# Nanobody mutations against a VOC family protein

The target is a VOC family protein from Alphaproteobacteria.

Target sequence: MSTPISEHEPNLEQGPNLEHVNVTVTDPARTAELMNQIFGWKTRWHGPSLQGGYTYHVGTDDSYLALYTPSDPKDVDRNSKQTGNLNHVGVVVADLEAVEAQVKAAGFTPFNHANYKPGRRFYFHDNDNIEFEIVSYS

Starting nanobody, numbered sequentially along the chain: QVQLVESGGALVQPGGSLRLSCAASGFTVSRYLMRWYRQAPGKEREWVAGMISDGSWTSYEDSVKGRFTISRDDARNTVYLQMNSLKPEDTAVYYCNVYRGTDYWGQGTQVTVSS

The predicted pose of the binder on its target:
């Protein structure tokens, strides 16, 4: 007899896990749609944020991006080079070429293709200049 | 090329209503967060309202909540601002905005609320 597992329940059997990263974006619904198109990720939840603004959670059963936009756009910091800011998001995939095709179909330009141990990779920037590193360890 | 053209501004009495329009070209309004701003004489441009791309959330500056409503017509590629219960302090030039790597603005439309 199997017990249903909620896709939102944390798995604590292996100790602390990285569950999510919160990223400020211009439009969380648009970014969530792009993540679905490129990675097959699903929106896990969306709703108003406690301090104002709006949030989407997009990812898999085990991890996700929390995509946040404030109500007042003056609060958006668009400088990614400050110490402590997000440098890039790494995503491991089984089929690098298939994901690259989806990145191009979404209107983005892959760059810096590299093959060095371990794995093969390329990068792209999304519409908010978030850098993604796509890697396969086949 | 991205273009935003606001219209519908007028002189109205306090308590009146207006609907502003923002006709967009060069991009699809339902794919971007769309905003309205306003600028009164001698003041900085201030945010008024916003709507995320899928339309599931709208937000408003505190002084206009309950009186103003942002909406859009995807078939006409047009964003609206319905303004009800207008007050003299709503007098301003109203601007439509989209961010696509940089901010784009229309020419603005003048709203004047005076008895």
């Amino acid at each position: 007899m199997s017990t249903p597992i909620s896709e939102h329940e944390p798995n604590l059997e292996q100790g602390p896990n990285l569950e999510h990263v919160n990223v400020t974006v211009t439009d969380p619904a648009r970014t969530a749609e792009l993540m679905n198109q490129i990675f097959g990720w699903k929106t896990r939840w969306h709703g108003p944020s406690l301090q104002g603004g709006y949030t989407y959670h997009v990812g898999t059963d085990d991890s996700y991006l929390a995509l946040y936009t404030p109500s007042d756009p003056k609060d958006v910091d668009r400088n990614s080079k400050q110490t402590g800011n997000l440098n890039h998001v790494g995503v491991v995939v089984a089929d690098l070429e298939a994901v690259e095709a989806q990145v191009k179909a979404a209107g983005f330009t892959p760059f810096n293709h590299a093959n060095y141990k371990p794995g093969r990779r390329f990068y792209f920037h999304d519409n908010d200049n978030i850098e993604f590193e796509i890697v396969s360890y086949s | 090329q991205v273009q935003l053209v606001e219209s519908g501004g007028a002189l109205v009495q306090p308590g009146g209503s207006l609907r502003l329009s923002c006709a967009a070209s060069g991009f699809t309004v339902s794919r971007y967060l769309m905003r309205w701003y306003r600028q009164a004489p001698g003041k900085e441009r201030e945010w008024v309202a916003g709507m995320i791309s899928d339309g599931s959330w709208t937000s408003y500056e505190d002084s206009v909540k309950g009186r103003f409503t942002i909406s859009r017509d995807d078939a006409r590629n047009t964003v609206y601002l319905q303004m009800n219960s207008l007050k003299p302090e709503d007098t301003a030039v109203y601007y439509c905005n989209v961010y696509r790597g940089t901010d784009y603005w229309g020419q603005g439309t003048q709203v004047t609320v005076s008895s």

All structures and binding outcomes described here are computed predictions, not measurements.

## CDR1 beside the target's helix

What does Arg31Ser, in the binder's CDR1, do to the starting design?

Prediction: Computed binding stays about the same. Arg31 hydrogen-bonds through its backbone to target Arg30, while placing one positive charge near another. Serine keeps the bond and removes the like-charge pairing, with no evident benefit. The starting design remains the baseline, the best design so far, on which each candidate is built and judged.

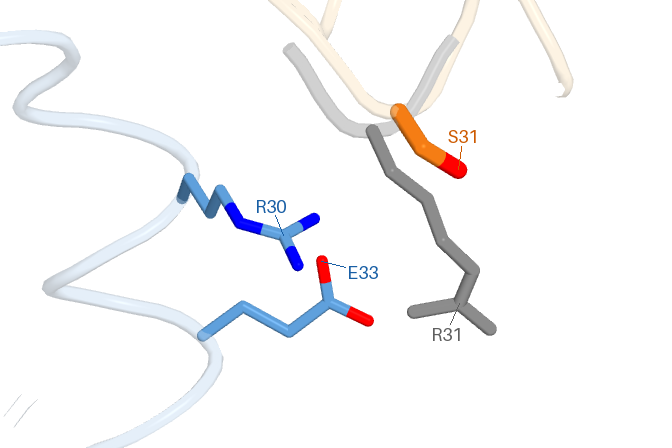
Arg31Ser near target Arg30 and Glu33, with the old side chain in gray, the new one in orange and target residues in blue. Dashes in these pictures mark polar contacts in a single prediction; the description keeps to bonds found in a majority of the models.

How does Arg31Asn compare with the baseline?

Prediction: Predicted affinity is essentially unchanged, so Arg31 stays. Neutral asparagine also preserves the backbone hydrogen bond to target Arg30. This position seems to contribute through its main chain, whichever of these side chains it carries.

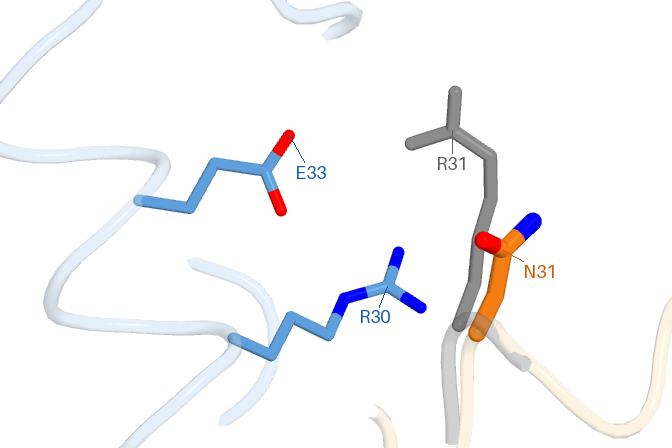
Arg31Asn with target Arg30 and Glu33.

## CDR2 against the target's strands

What follows from Ser56Thr in CDR2?

Prediction: The modelled interaction is about as strong as before, and the mutation is not kept. Serine only grazes target His46, Tyr54 and Tyr56, and so does threonine. The extra methyl group apparently finds little to pack against.

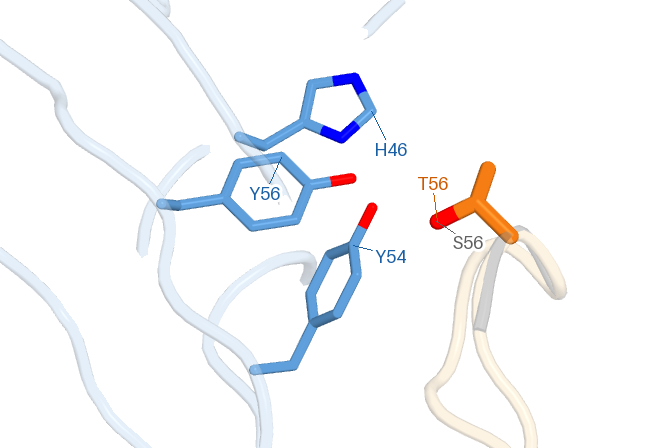
Ser56Thr beside target His46, Tyr54 and Tyr56.

How does the binder respond to Trp57Leu, the next position in CDR2?

Prediction: Computed binding goes down sharply, so Trp57 stays. The tryptophan rests against target Gly53, Tyr54 and Ser71, whereas the leucine candidate cannot be reliably placed on the target. Glycine leaves a strand's backbone exposed, and a broad, flat ring probably covers such a surface better than leucine can.

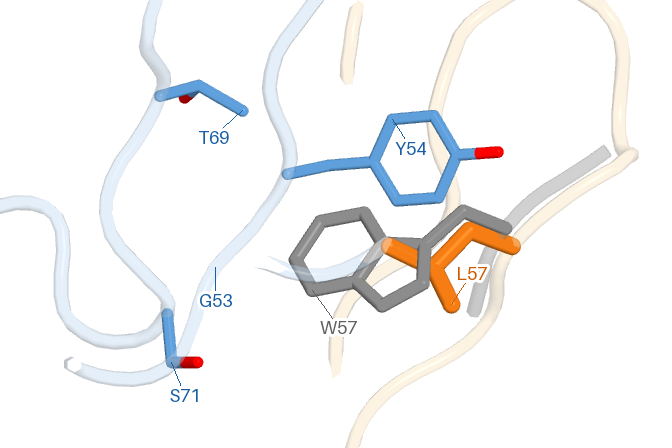
Trp57Leu with target Gly53, Tyr54, Thr69 and Ser71.

## The target's loops and neighbouring strands

What is the effect of Tyr99Ile in CDR3?

Prediction: Predicted affinity decreases, and the baseline keeps Tyr99. Its ring lies against target Thr26 and Arg78, but with isoleucine the binding arrangement becomes uncertain. A shorter, branched side chain may lack the reach and flat face needed to meet these residues.

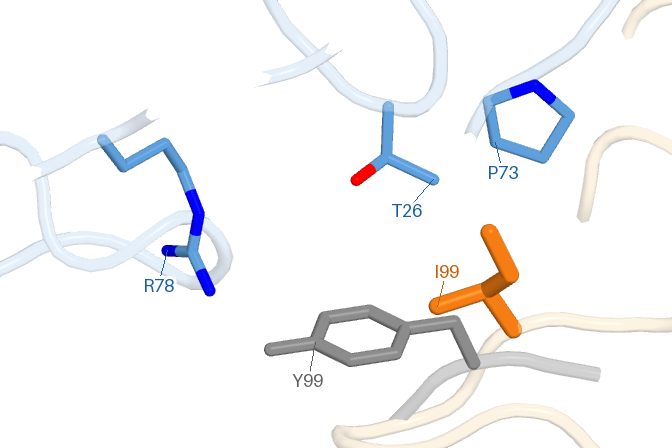
Tyr99Ile near target Thr26, Pro73 and Arg78.

What happens with Arg35Ser in CDR1?

Prediction: The modelled interaction gets much weaker, and Arg35 is retained. Arginine packs against Pro73 in a target loop, while the serine candidate has no dependable position on the target. Arginine's long stem offers packing surface as well as carrying a charge, and serine is probably too short to replace it.

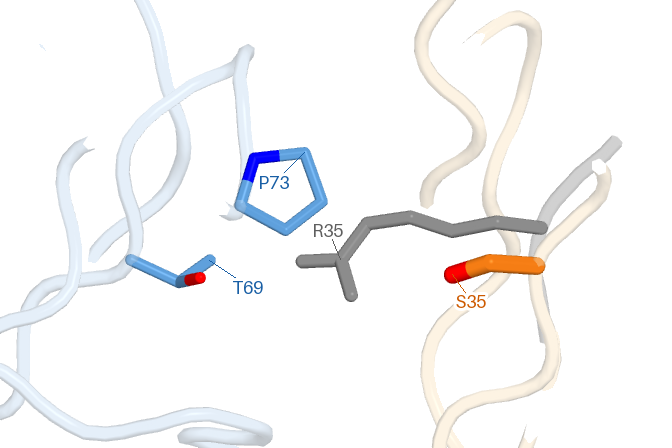
Arg35Ser with target Thr69 and Pro73.

How does Leu33Gln in CDR1 fare?

Prediction: Computed binding holds roughly level, leaving the baseline as it is. Like leucine, glutamine packs against target Asp27 and hydrogen-bonds to it through the backbone. It adds a hydrogen bond to the backbone of target Thr26, and binder Trp57 gains contact with target Thr69. The site accepts a polar side chain, though these additions bring no clear advantage.

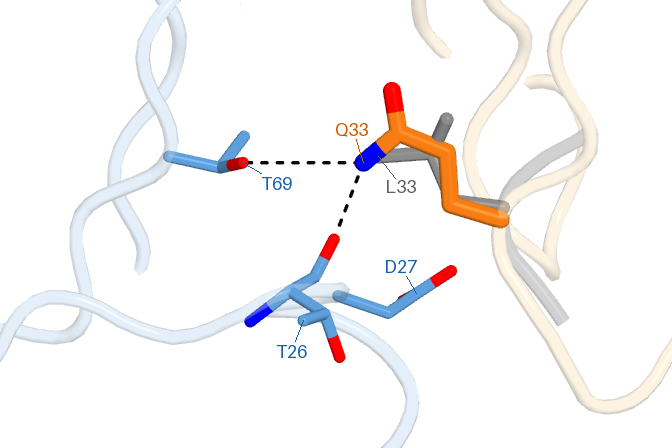
Leu33Gln among target Thr26, Asp27 and Thr69.

What does Trp57Val do in CDR2?

Prediction: Predicted affinity decreases greatly, and tryptophan stays. Valine replaces the ring that covers target Gly53, Tyr54 and Ser71, and no trustworthy arrangement of the complex emerges. Together with the leucine result, this suggests that hydrophobicity alone is insufficient and that size or flatness matters.

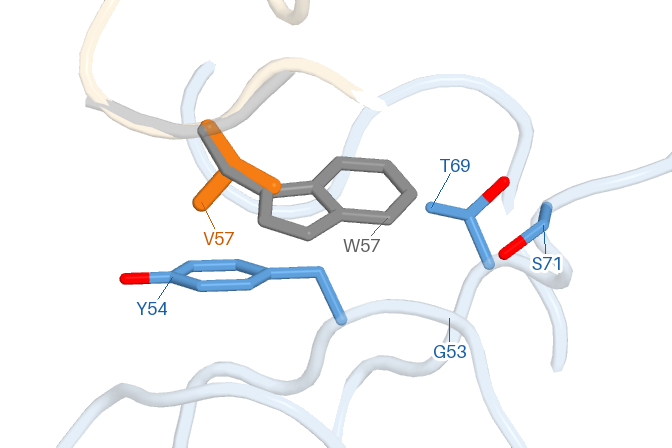
Trp57Val, laid onto the earlier design's pose, with target Gly53, Tyr54, Thr69 and Ser71.

How does Arg35Thr in CDR1 affect the interface?

Prediction: Computed binding goes down, so the mutation is dropped. As with serine, the candidate's placement is uncertain, and the contact Arg35 makes with target Pro73 cannot be confirmed for threonine. Both replacements are short and neutral, so the loss could reflect length, charge or both.

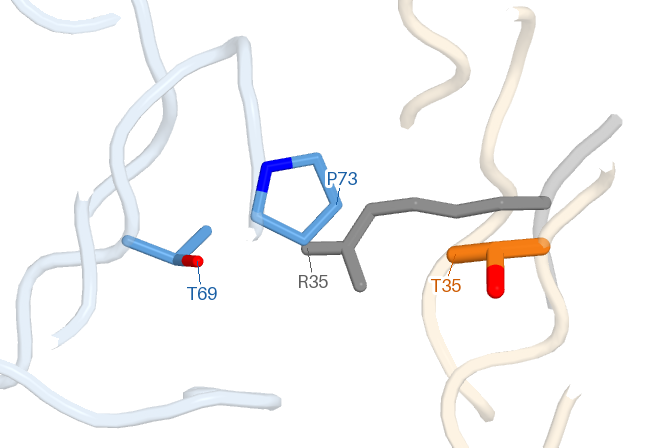
Arg35Thr near target Thr69 and Pro73.

What comes of Leu33Arg in CDR1?

Prediction: The modelled interaction gets much stronger, and this candidate becomes the baseline. Arginine keeps leucine's packing and backbone hydrogen bond with target Asp27. It also hydrogen-bonds to target Thr69 and to the backbone of Thr26, Pro70 and Ser71, and packs against Pro73. Its long side chain ends in a guanidinium group that donates hydrogen bonds in several directions, which probably lets it tie these separate stretches of the target together.

Elsewhere, binder Trp57 gains packing on target Thr69, and binder Ser59 on target Ser71. The gain comes even though binder Tyr99 loses contact with target Arg78 and binder Asp103 now sits near the like-charged target Asp75.

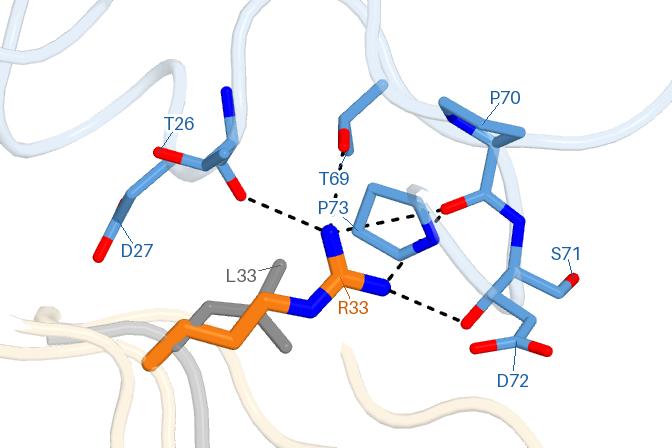
Leu33Arg with target Thr26, Asp27, Thr69, Pro70, Ser71, Asp72 and Pro73.

How does Arg33Lys compare with this baseline?

Prediction: Predicted affinity decreases, so Arg33 is carried forward. Lysine keeps the contacts with target Asp27 and Thr69, but loses the bonds to the backbone of Thr26, Pro70 and Ser71. It also leaves target Pro73, which binder framework residue Trp47 now touches. Since the positive charge is preserved, arginine's advantage likely lies in the shape and bonding capacity of its tip.

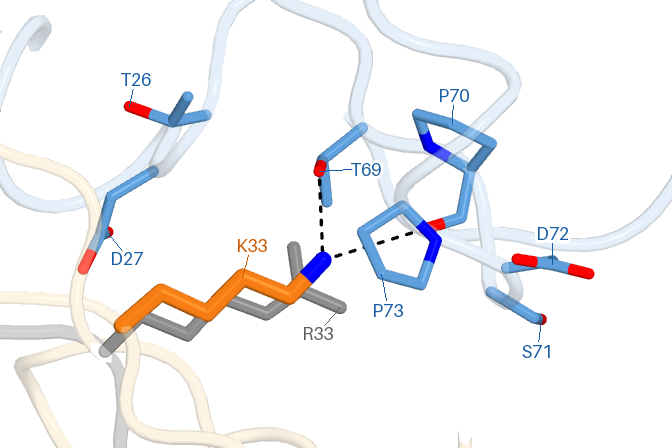
Arg33Lys among target Thr26, Asp27, Thr69, Pro70, Ser71, Asp72 and Pro73.

What is the outcome of Ile52Gly in CDR2?

Prediction: Computed binding goes down steeply, and Ile52 stays. In the baseline it packs against target Pro28 and Tyr54, whose rings suit a hydrophobic partner. The glycine candidate cannot be placed with any certainty. Removing the side chain probably leaves a gap and may also loosen CDR2.

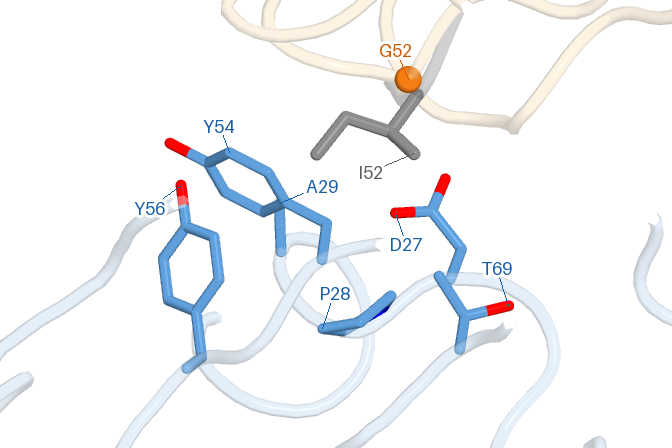
Ile52Gly with target Asp27, Pro28, Ala29, Tyr54, Tyr56 and Thr69.

What does Ser59Asn change in CDR2?

Prediction: The modelled interaction gets neither clearly stronger nor weaker, so serine is kept. Ser59 packs against target Ser71, whereas asparagine hydrogen-bonds to that residue's backbone. Binder Trp57 meanwhile loses its own contact with Ser71, and the changes may offset each other.

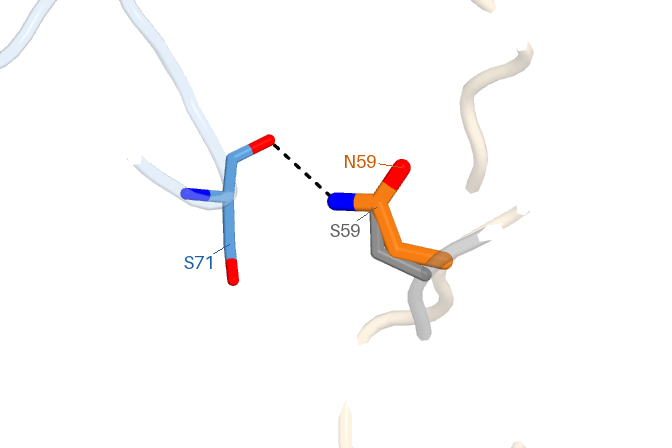
Ser59Asn beside target Ser71.

How does the binder fare with Arg33Phe in CDR1?

Prediction: Predicted affinity decreases markedly, and the baseline stands. Phenylalanine keeps the backbone bond to target Asp27 and packs against Asp27 and Thr69, but its ring cannot make arginine's side-chain hydrogen bonds, and the Pro73 contact is lost. Binder Trp57 also leaves target Thr69. Binder Ile52 gains contact with target Ala29, and binder Asp103 is no longer close to target Asp75, yet these changes do not compensate. Bulk appears to be a poor substitute for hydrogen bonding here.

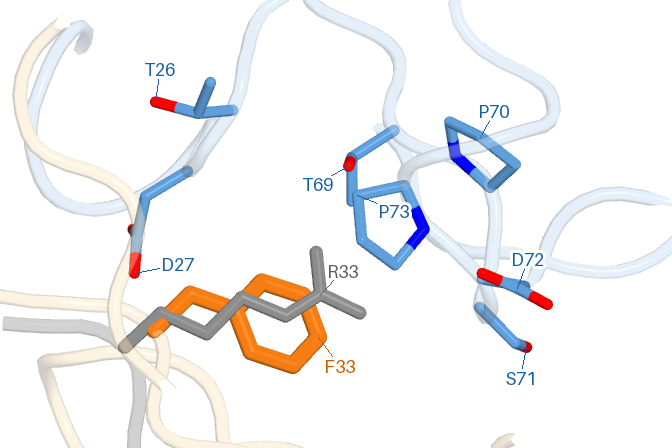
Arg33Phe with target Thr26, Asp27, Thr69, Pro70, Ser71, Asp72 and Pro73.

## Along the target's helix

What happens with Tyr32Trp in CDR1?

Prediction: Computed binding goes up, making this candidate the baseline. Tyr32 lay against target Arg30 in the starting design, but in the Arg33 design it merely brushes target Asp27. Tryptophan packs against both Arg30 and Asn127 of the target, and binder Arg31 regains its backbone hydrogen bond to Arg30. The larger ring probably spans the space between the helix and the Asn127 loop, and an aromatic face is a good partner for arginine.

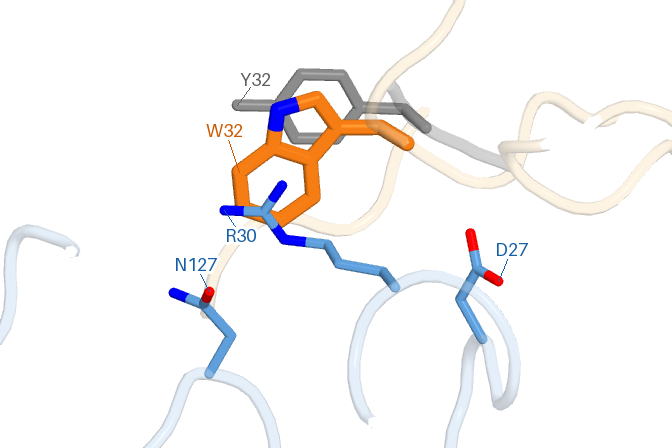
Tyr32Trp near target Asp27, Arg30 and Asn127.

What does Arg31Ser do with Trp32 and Arg33 in place?

Prediction: Predicted affinity hardly moves, and Arg31 remains. In this baseline it forms a salt bridge with target Glu33 while still lying near target Arg30. Serine removes both the attraction and the repulsion, which may roughly cancel, and preserves the backbone hydrogen bond to Arg30.

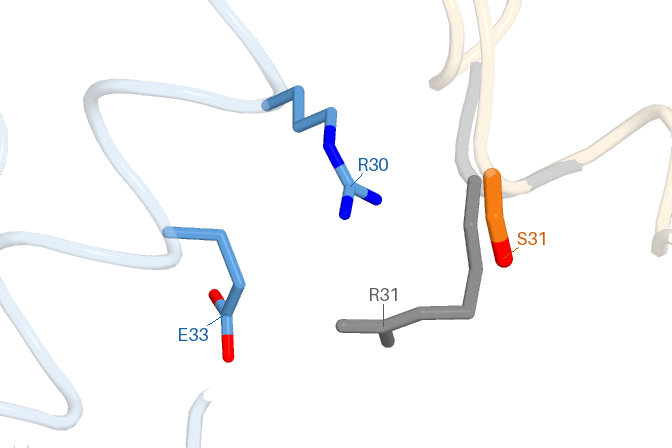
Arg31Ser beside target Arg30 and Glu33.

What is the effect of Asp54Val in CDR2?

Prediction: The modelled interaction gets weaker, so Asp54 is kept. Aspartate packs against target Ala29 and hydrogen-bonds to target Tyr56, whereas valine makes only glancing contact with either. Its neighbours lose contacts too: binder Ile52 with target Pro28, binder Ser56 with target Tyr56, and binder Trp57 with target Ser71. New contacts from binder Arg33 to target Thr26 and from binder Ser59 to the backbone of target Ser71 do not make up for this. Aspartate's hydrogen bond may help hold CDR2 in place.

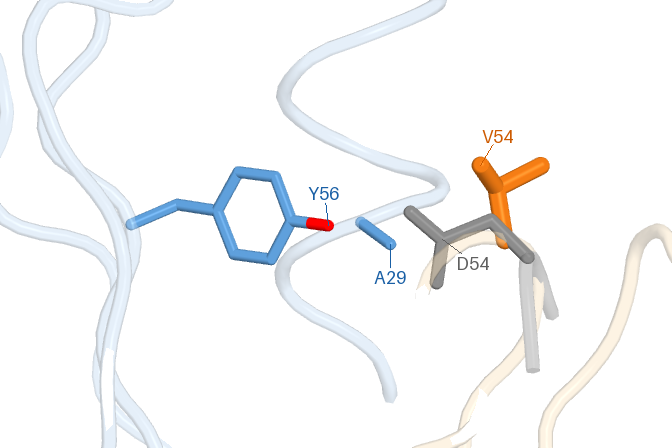
Asp54Val with target Ala29 and Tyr56.

## The whole interface

The best design carries Leu33Arg and Tyr32Trp. Its computed binding is far stronger than that of the starting nanobody, although the modelled interface is only moderately certain.

Final sequence: QVQLVESGGALVQPGGSLRLSCAASGFTVSRWRMRWYRQAPGKEREWVAGMISDGSWTSYEDSVKGRFTISRDDARNTVYLQMNSLKPEDTAVYYCNVYRGTDYWGQGTQVTVSS

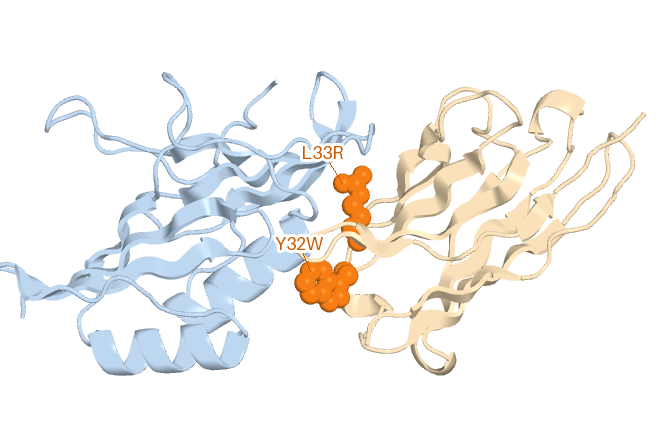
The final complex, with the target in pale blue, the binder in pale orange and the side chains that differ from the start as orange spheres.

## What this target wants from a binder

The predictions favor arginine at binder position 33, where in the final design it lies against target Asp27 and hydrogen-bonds to Thr69 and the backbone of Thr26 and Pro70. Neither lysine's charge nor phenylalanine's bulk reproduces its effect. They also favor Arg35, which in that design bonds to the backbone of target Pro73, over short polar residues.

Around these arginines, the predictions favor broad aromatic side chains: binder Trp32 against target Arg30 and Asn127, Trp57 across target Gly53, Tyr54, Thr69 and Ser71, and Tyr99 against target Thr26. CDR2 also benefits from hydrophobic Ile52 on target Pro28 and Tyr54, and from a hydrogen-bond acceptor, Asp54, facing target Tyr56. Binder Ser53 bonds to target Asp27 and Arg30, and Trp47 packs on target Ser71 and Asp72, but neither was varied.

Binder positions 31, 56 and 59 tolerate the small polar replacements tried, with no predicted gain. The changes to avoid are those that swap the aromatic rings at 57 or 99 for aliphatic side chains, shorten Arg35, strip away Ile52, or put hydrophobic residues where Arg33 and Asp54 make hydrogen bonds.